Question by Question: Redesigning a Minibinder Against a VapC Toxin

The target, a type II toxin-antitoxin system VapC family toxin from Pseudomonadota, has this sequence: MRVLLDTHILVWALADSPRLPAPARAVLADPDNECWVSSASLWEIAIESALGKFELGQPLAAIENAAISAGFRTLDITWRHAAAVHDVALRHGDPFDRLLLAQCEVETLRLLTADKVLLKQAVAVRR
The binder, a 64-residue minibinder, starts as: SAFEEAKGKQRRRIKRRIFMARLHPKGSPEHRKMLAWVERNYADWKRDFQSVDEEIERLIAELQ

Modelled complex:
Amino acid sequence: MRVLLDTHILVWALADSPRLPAPARAVLADPDNECWVSSASLWEIAIESALGKFELGQPLAAIENAAISAGFRTLDITWRHAAAVHDVALRHGDPFDRLLLAQCEVETLRLLTADKVLLKQAVAVRR
Amino acid sequence: SAFEEAKGKQRRRIKRRIFMARLHPKGSPEHRKMLAWVERNYADWKRDFQSVDEEIERLIAELQ
């Protein structure tokens, strides 16, 4: 299975947080799954850190390096991804979530999320 | 190339398995099983791609 992590799943996985749900942990643990991280998540983390919503404790580049060292594949935001946001069925919501959904459509990825609203989307993988 | 893509794909699989293995206590059955998988698959990767990966070797050493 090819999955794109939402931002909370990424942060929880890298921090070994107990908030990472067991089903999501099982998806990440399966070596046959291809796990992707979007630069959109790095951008969201940068914004939330600047707003004081959590403490990074390290440079933002350390998060990128940690994701690469953990064997995640990185996904840049492209013109195609940005344009595809227009067609995302979730009309009201966090712009980062809408961009991740657009990237899932364009790149044929499943969204790994614990968010109940996002789990209603056809591309979402529960838990 | 297809060769380089396969090499990169298998390298990422090994690195993620190391990452997940370290989330288990050393000496636990889960940790030992995952470490054994890593050692086998890294040996295969070295043979199949005639390569050595210094980062993976460092990560395995830390995992042990």
């Amino acid at each position: 299975m090819r999955v794109l992590l939402d931002t909370h799943i990424l942060v929880w996985a890298l921090a070994d947080s107990p908030r990472l749900p067991a089903p999501a942990r099982a998806v990440l643990a399966d070596p046959d799954n291809e796990c992707w991280v979007s630069s959109a998540s790095l951008w969201e983390i940068a914004i939330e850190s600047a707003l004081g919503k959590f403490e990074l404790g390290q440079p933002l580049a350390a998060i990128e390096n940690a994701a690469i060292s953990a064997g995640f594949r990185t996904l840049d935001i492209t013109w195609r991804h940005a344009a595809a946001v227009h067609d995302v069925a979730l009309r009201h919501g966090d712009p980062f979530d809408r961009l991740l959904l657009a990237q899932c459509e364009v790149e044929t990825l499943r969204l790994l999320t614990a968010d109940k609203v996002l789990l209603k989307q056809a591309v979402a993988v529960r838990r | 190339s297809a060769f380089e893509e396969a090499k990169g794909k298998q390298r990422r699989r090994i690195k993620r398995r190391i990452f997940m293995a370290r989330l288990h206590p050393k000496g636990s059955p889960e940790h030992r099983k995952m470490l054994a998988w890593v050692e086998r698959n890294y040996a295969d990767w070295k043979r199949d791609f005639q390569s050595v990966d210094e980062e993976i070797e460092r990560l395995i050493a830390e995992l042990q």

VapC toxins are generally ribonucleases that an antitoxin partner holds in check. The site on the target mixes apolar and charged surface. Ala13, Leu14, Leu28, Ala29, Ala70 and Phe72 offer greasy contacts, Asp16, Asp30 and Asp32 bring negative charge, and Arg25 and Arg73 bring positive charge. The binder meets it mainly with its first helix, while Trp37 on helix 2 rests on the target's Pro31. Structures and outcomes here are all computed: a structure prediction model's interface score, not a laboratory assay, decides each result. Each trial changes the best design so far, which we call the baseline.

Trial 1 makes the mutation K15M. Lys15, on the binder's first helix, hydrogen-bonds through its side chain to the backbone of the target's Ile68 and lies against Ser69. Is the K15M variant predicted to be a stronger or weaker binder than the baseline?
Result: Weaker, by a large predicted margin, so the baseline stays. The model no longer places the binder confidently, so there are no new contacts to read. Methionine is similarly long but has no charge and cannot donate a hydrogen bond, which probably matters beside exposed backbone.

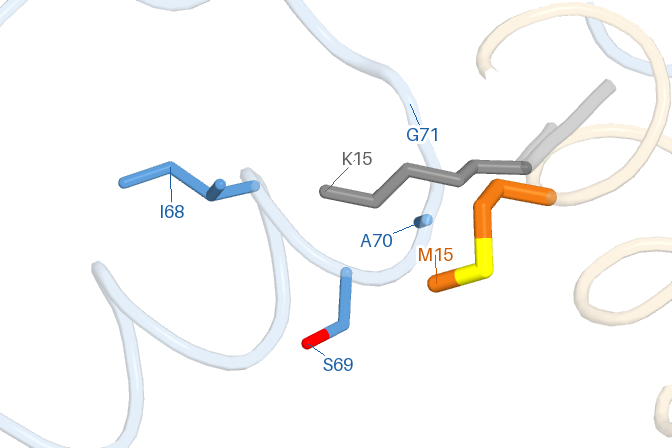
Close-up of K15M, old side chain gray and new one orange, with target residues Ile68, Ser69, Ala70 and Gly71 in blue. Only one of the repeated predictions is pictured each time, with dashes for its possible hydrogen bonds; a bond that most other predictions lack is treated as absent in the text.

Trial 2 combines R12Y, R17E and F19W, all on helix 1. Arg12 lies over the target's Gly71 and Arg73, with its positive charge close to that of Arg73. Arg17 hydrogen-bonds to the backbone of Ala29, and Phe19 sits against Leu14 and Ala70. Hypothetically, would these mutations make the binder better or worse at binding the target?
Result: Worse, and far worse, in the prediction; the baseline stays. No reliable placement survives. The three changes came together, so the loss cannot be pinned on any one of them.

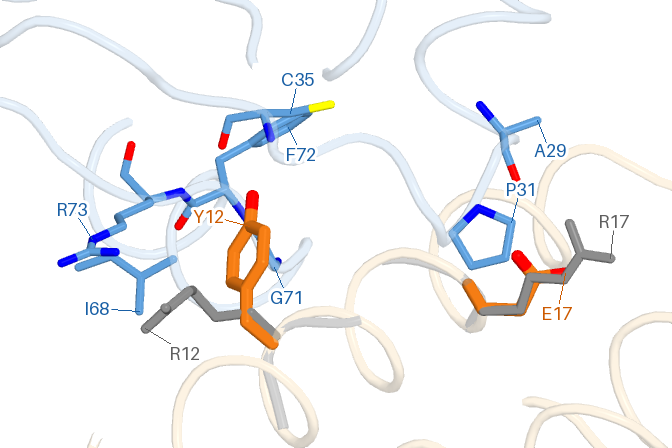
Close-up of R12Y and R17E, laid onto the earlier design's pose, with target residues including Ala29, Pro31, Gly71, Phe72 and Arg73.

Trial 3 combines F19M, M20A and E55M. Phe19 touches the target's Leu14 and Ala70, its neighbor Met20 covers Leu28 and Ala29, and Glu55, on helix 3, hydrogen-bonds to Ser69. Describe the predicted binding consequence.
Result: Decline, and a large one, so the baseline stays. Again the model finds no pose it trusts. Two of the changes trim or reshape apolar side chains and the third removes a charge, but the trial cannot say which matters most.

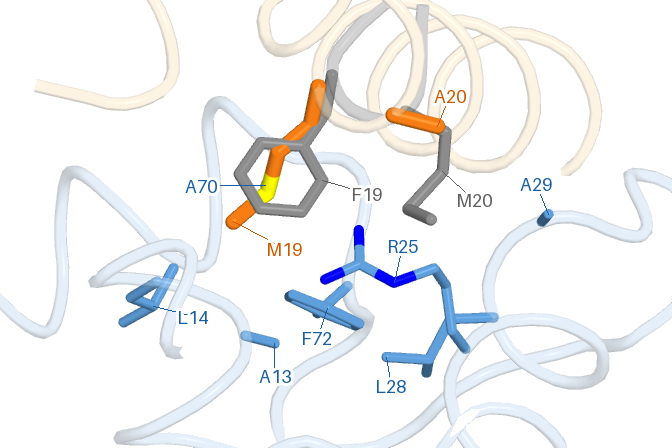
Close-up of F19M and M20A, laid onto the earlier design's pose, with target residues including Ala13, Leu14, Leu28, Ala29 and Ala70.

Trial 4 combines R13F, M20S and L23A, again on helix 1. Arg13 hydrogen-bonds to the backbone of the target's Pro31 and forms a salt bridge with Asp32. Met20 covers Leu28 and Ala29, and Leu23 leans on Asp16. Is this variant predicted to weaken or strengthen the association of the binder with the target?
Result: Weakens it, severely, and the baseline stays. The predicted placement is lost. The set gives up a positive charge facing an aspartate as well as apolar bulk, and the two effects cannot be separated here.

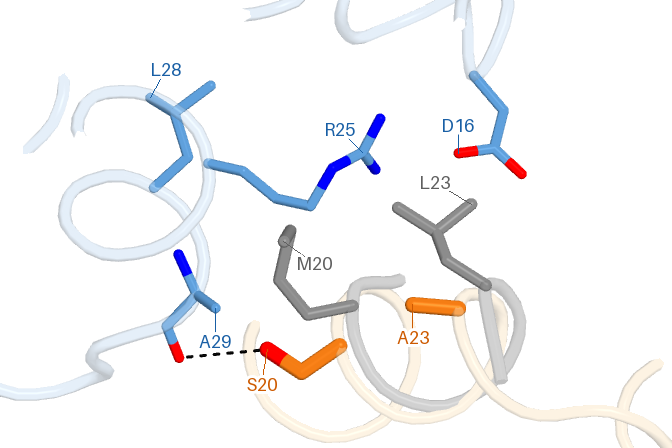
Close-up of M20S and L23A, with target residues Asp16, Arg25, Leu28 and Ala29.

Trial 5 makes E62A. Glu62 lies near the end of helix 3 and has no steady contact with the target. Is the E62A variant predicted to be a stronger or weaker binder than the baseline?
Result: Stronger, so E62A is carried forward into a new baseline. Alanine makes no steady target contact either. The contacts therefore do not explain the gain.

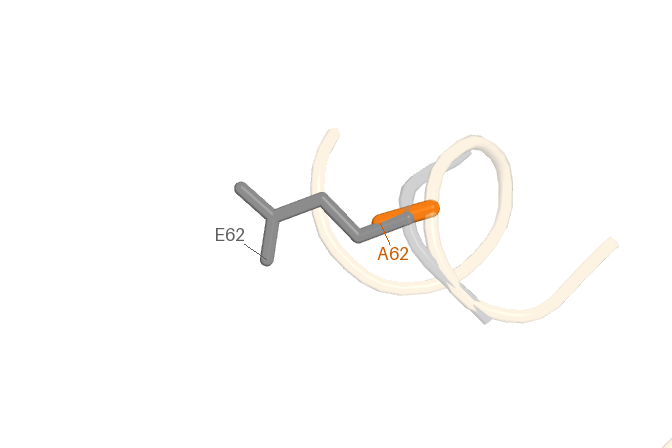
Close-up of E62A, where no target residue is close enough to be drawn.

Trial 6 makes R17M. Arg17 reaches the backbone of the target's Ala29 with a hydrogen bond. Hypothetically, would R17M make this binder worse or better at binding the target?
Result: Better, in the prediction, and R17M joins E62A in the baseline. Met17 gives up the hydrogen bond but lies against both Ala29 and Pro31. A flexible, uncharged side chain probably suits these two apolar residues better than arginine does.

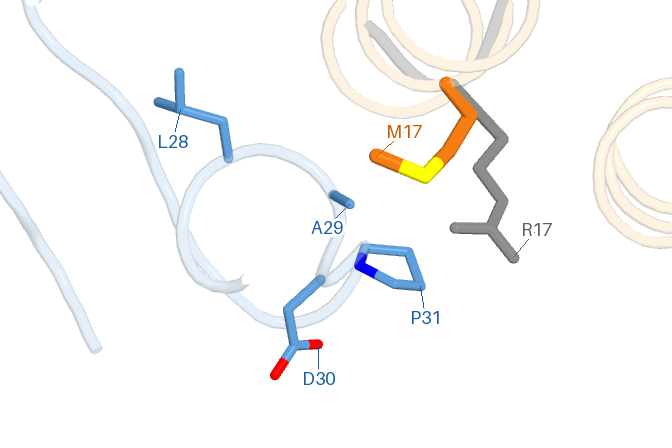
Close-up of R17M, with target residues Leu28, Ala29, Asp30 and Pro31.

Trial 7 combines R12Q, K15H and R16M. Arg12 covers the target's Gly71 and Arg73, and Lys15 hydrogen-bonds to the backbone of Ile68 and touches Ser69. Arg16 is the busiest residue: its side chain hydrogen-bonds to the backbone of Leu28, Asp30 and Asn33 and lies against Cys35, Gly71 and Phe72, while its own backbone bonds to that of Ala70. What is the predicted binding consequence?
Result: Decline, again large, so the baseline stays. The model offers no dependable pose. Methionine cannot replace arginine's hydrogen bonds, which may be part of the loss, but the other two changes share the blame.

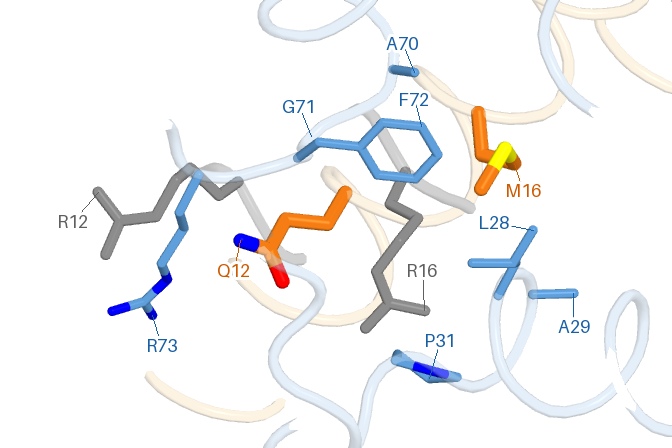
Close-up of R16M and R12Q, with target residues including Leu28, Ala29, Pro31, Gly71 and Arg73.

Trial 8 makes F19I alone. In the current baseline Phe19 touches the target's Ala13, Leu14 and Ala70. Is F19I predicted to weaken or strengthen the association of the binder with the target?
Result: Weakens it, by a wide margin, and the baseline stays. Ile19 keeps only Ala70. Nearby, Lys15 loses its hydrogen bond to Ile68 and Arg16 its contact with Gly71, although binder Arg22 gains a salt bridge with Asp16. Isoleucine is smaller and not aromatic, so it probably fills this spot poorly.

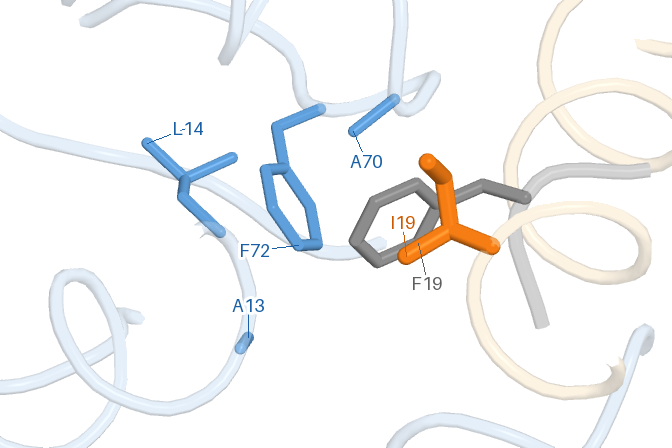
Close-up of F19I, with target residues Ala13, Leu14, Ala70 and Phe72.

Trial 9 combines L23Q, H24E and L59E. Leu23 leans on the target's Asp16, His24 in the following loop has no steady contact, and Leu59 on helix 3 only grazes Ser69. Is this variant predicted to be a stronger or weaker binder than the baseline?
Result: Stronger, and all three mutations enter the baseline. Gln23 still touches Asp16 and adds hydrogen bonds to Arg25 and to the backbone of Ala13. Glu24 and Glu59 make no steady contact, and Lys15 loses its bond to Ile68. A polar side chain plausibly suits this polar corner, though the gain belongs to the set.

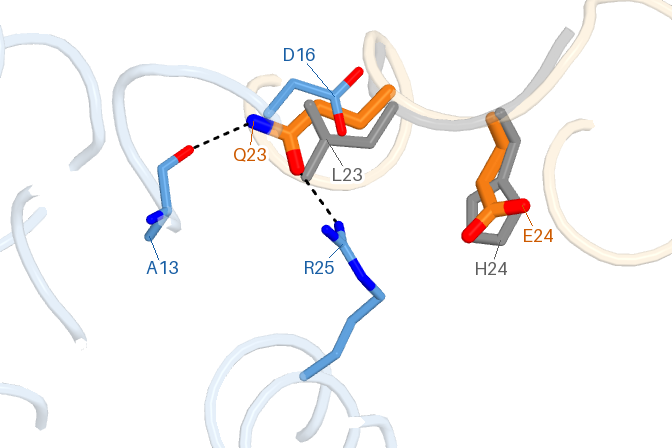
Close-up of L23Q and H24E, with target residues Ala13, Asp16 and Arg25.

Trial 10 combines K15L, F19I and E55F. Lys15 now rests on the target's Ser69, Phe19 covers Ala13, Leu14 and Ala70, and Glu55 makes only a marginal contact with Ser69. Hypothetically, would these mutations make the binder better or worse at binding the target?
Result: Worse, by a large predicted margin; the baseline stays. No pose is confident. F19I was costly alone in an earlier baseline, so it may contribute, but the shares remain unknown.

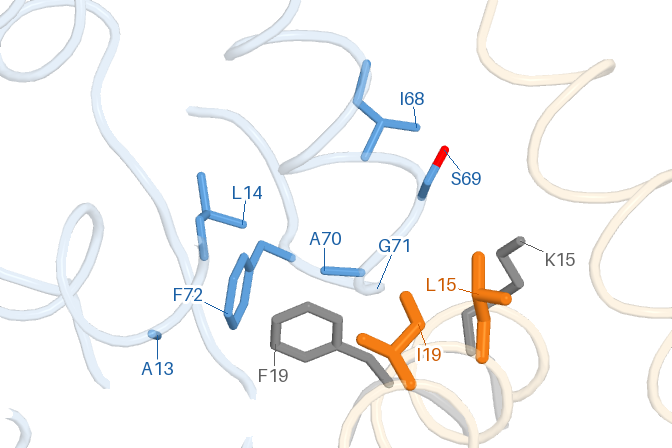
Close-up of F19I and K15L, laid onto the earlier design's pose, with target residues including Ala13, Leu14, Ser69 and Ala70.

Trial 11 makes F19Y, which keeps the aromatic ring and adds a hydroxyl group. Phe19 covers the target's Ala13, Leu14 and Ala70. Describe the predicted binding consequence.
Result: Decline, plain rather than large, and the baseline stays. Tyr19 hydrogen-bonds to the backbone of Ala13 and Leu14 but no longer lies against Leu14's side chain. Binder Glu5 gains a salt bridge with Arg73, while Arg16 loses its backbone bond to Ala70 and Gln23 its bond to Ala13. The added polar group probably disturbs a mostly apolar fit.

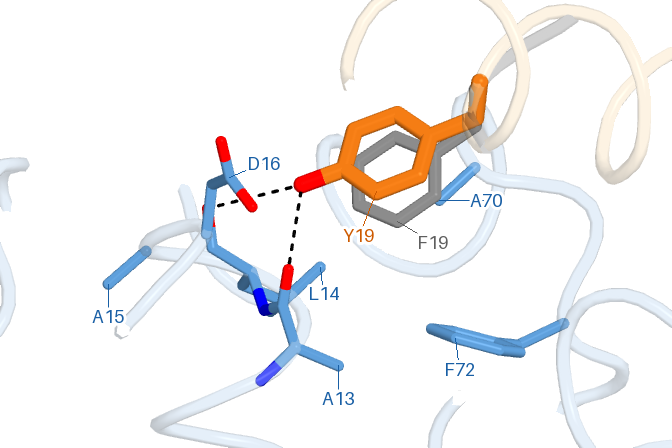
Close-up of F19Y, with target residues including Ala13, Leu14, Asp16, Ala70 and Phe72.

Trial 12 makes F19S, at the same position and from the same contacts. Is F19S predicted to weaken or strengthen the association of the binder with the target?
Result: Weakens it, heavily, so the baseline stays. Ser19 touches only Ala70. Arg16 loses its backbone bond to Ala70 and its contact with Phe72, and Met17 lets go of Ala29. Serine is small and polar, so it likely leaves apolar surface uncovered.

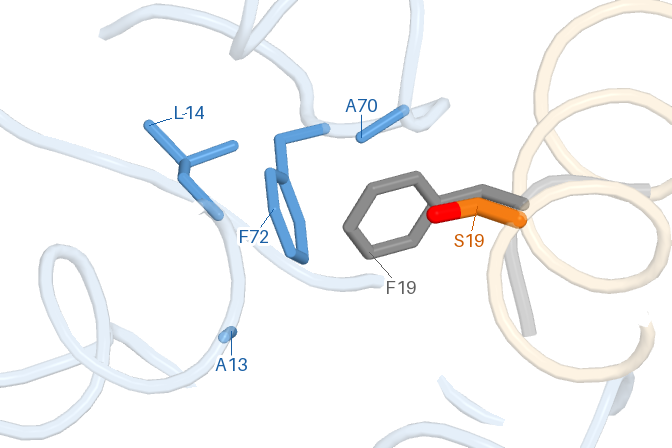
Close-up of F19S, with target residues Ala13, Leu14, Ala70 and Phe72.

Trial 13 combines K15S, F19L and Q23K. Lys15 rests on the target's Ser69, Phe19 covers Ala13, Leu14 and Ala70, and Gln23 touches Asp16 while hydrogen-bonding to Arg25 and the backbone of Ala13. Is this variant predicted to be a stronger or weaker binder than the baseline?
Result: Weaker, plainly, and the baseline stays. Lys23 gains a salt bridge with Asp16 and keeps its bond to Ala13, but loses the one to Arg25. Leu19 touches Ala70 and Phe72, not Ala13 or Leu14, and Ser15 touches only Ala70. The new salt bridge evidently does not make up for the rest, though no single change can be blamed.

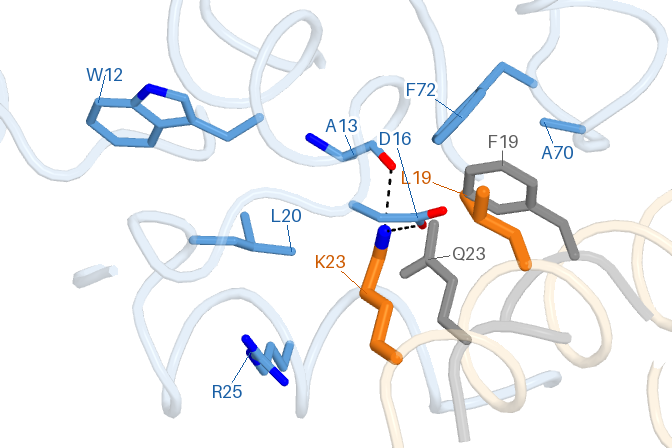
Close-up of Q23K and F19L, with target residues including Ala13, Asp16, Leu20, Arg25 and Ala70.

Trial 14 combines R12E, M20L and Q23E. Arg12 sits over the target's Gly71 and near the like charge of Arg73, Met20 covers Leu28 and Ala29, and Gln23 engages Ala13, Asp16 and Arg25. Hypothetically, would these mutations make the binder worse or better at binding the target?
Result: Worse, and far worse, as predicted; the baseline stays. The confident pose disappears. Glu12 might have been expected to attract Arg73, but Glu23 also puts a negative charge near Asp16, and the trial cannot separate these effects.

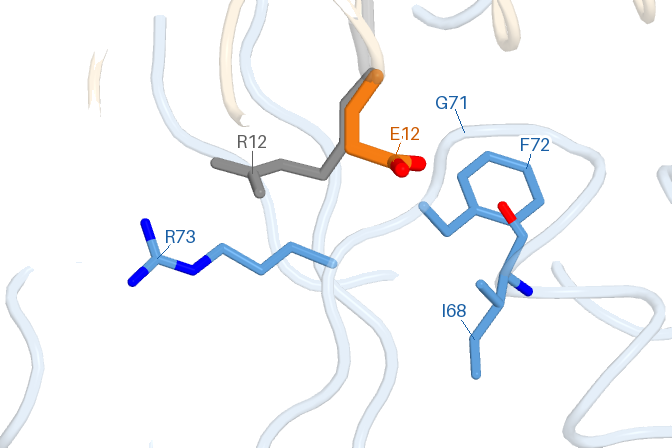
Close-up of R12E, laid onto the earlier design's pose, with target residues Ile68, Gly71, Phe72 and Arg73.

Trial 15 makes M17Y. Met17 lies against the target's Ala29 and Pro31. What is the predicted binding consequence?
Result: Decline, of plain size, so the baseline stays. Tyr17 touches the same two residues, and Lys15 gains a hydrogen bond to the backbone of Ser69, but Arg13 loses its salt bridge with Asp32. The bulkier, more rigid ring may be crowding its surroundings.

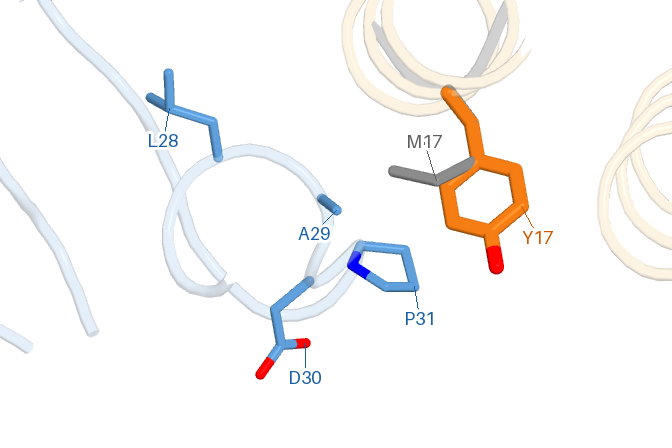
Close-up of M17Y, with target residues Leu28, Ala29, Asp30 and Pro31.

Trial 16 makes F19I again, now in a baseline that carries Gln23. Phe19 still covers the target's Ala13, Leu14 and Ala70. Is F19I predicted to weaken or strengthen the association here?
Result: Weakens it, once more by a wide margin, and the baseline stays. Ile19 keeps Leu14 and Ala70 but drops Ala13. Lys15 gains a bond to the backbone of Ser69, yet Arg16 loses Gly71 and Met17 loses Ala29. As before, the smaller side chain probably covers too little.

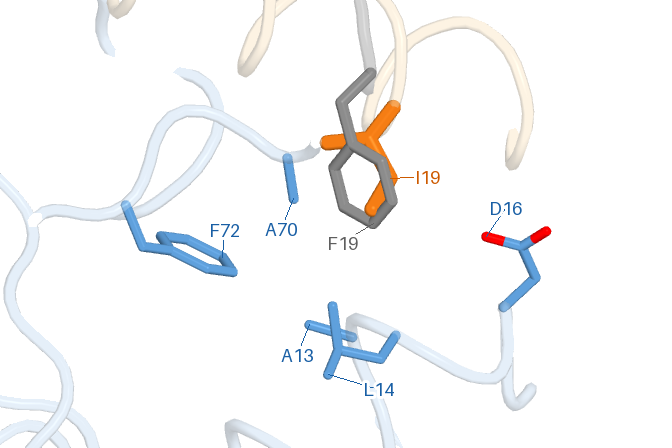
Close-up of F19I in the later baseline, with target residues Ala13, Leu14, Asp16, Ala70 and Phe72.

Trial 17 makes W45F. Trp45, on helix 2, has no steady contact with the target. Is the W45F variant predicted to be a stronger or weaker binder than the baseline?
Result: Neither; it is about on par in the prediction, and the baseline stays. Phe45 makes no steady contact either, which fits the flat outcome.

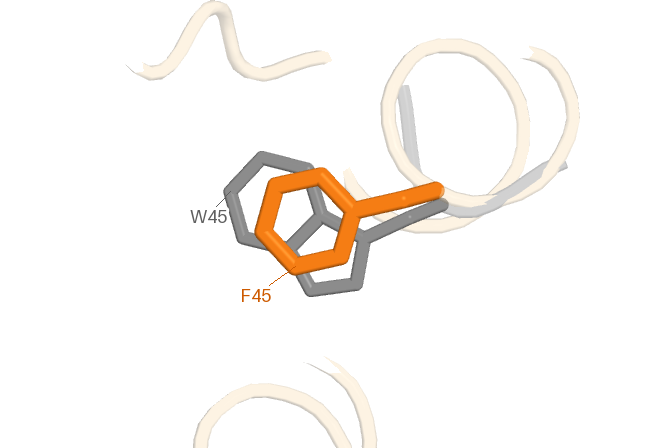
Close-up of W45F, where no target residue is close enough to be drawn.

Trial 18 makes R13F alone. Arg13 hydrogen-bonds to the backbone of the target's Pro31 and forms a salt bridge with Asp32. Hypothetically, would R13F make this binder better or worse at binding the target?
Result: Worse, plainly, in the prediction, and the baseline stays. Phe13 lies against Ala29, Asp30 and Pro31, and binder Lys9 moves in on Asp32. Still, Met17 loses Pro31, Phe19 loses Leu14 and Gln23 loses Asp16. Phenylalanine cannot supply the positive charge that faces Asp32, which is the likely cost.

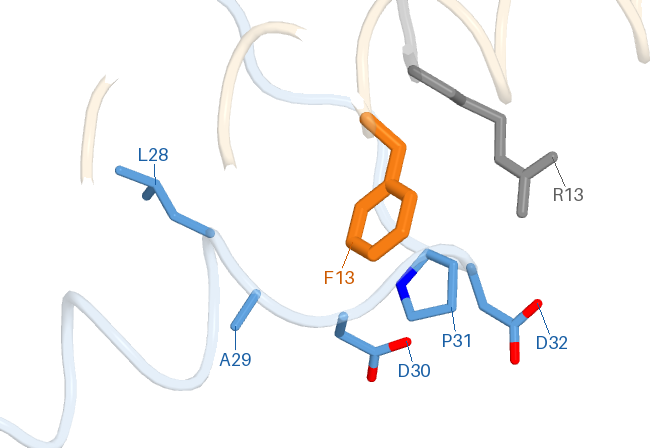
Close-up of R13F, with target residues Leu28, Ala29, Asp30, Pro31 and Asp32.

The overall best is the design from trial 9, carrying E62A, R17M, L23Q, H24E and L59E. It is predicted to be far better than the start, with a confident modelled interface: SAFEEAKGKQRRRIKRMIFMARQEPKGSPEHRKMLAWVERNYADWKRDFQSVDEEIEREIAALQ

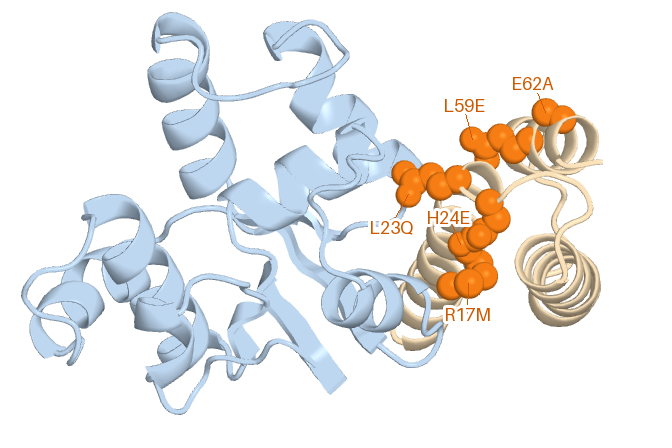
The whole final complex, target pale blue and binder pale orange, with the side chains that differ from the start as orange spheres.

What, then, does this target want from a binder? The predictions favor one helix that presents both apolar and positively charged side chains. Position 19 asks for phenylalanine against Ala13, Leu14 and Ala70: isoleucine, serine and tyrosine each lose alone, and tryptophan, methionine and leucine appear only in losing sets. Position 13 favors arginine, facing Asp32. Position 15 favors lysine, since methionine alone is costly there. Position 17 prefers flexible, apolar methionine to both arginine and tyrosine.

Other lessons are less certain. Arg16 makes the most contacts, and its one replacement fell within a losing set, so keeping it is prudent. Met20 likewise changes only in losing sets. At position 23, glutamine arrived in a winning set, while lysine and glutamate appeared in losing ones. Away from the interface, E62A helps for reasons the contacts do not show, and W45F changes little.

What to avoid, on these predictions, is shrinking Phe19 or adding polarity there, removing the positive charge at 13 or 15, and assuming that a new hydrogen bond or salt bridge will repay a lost fit.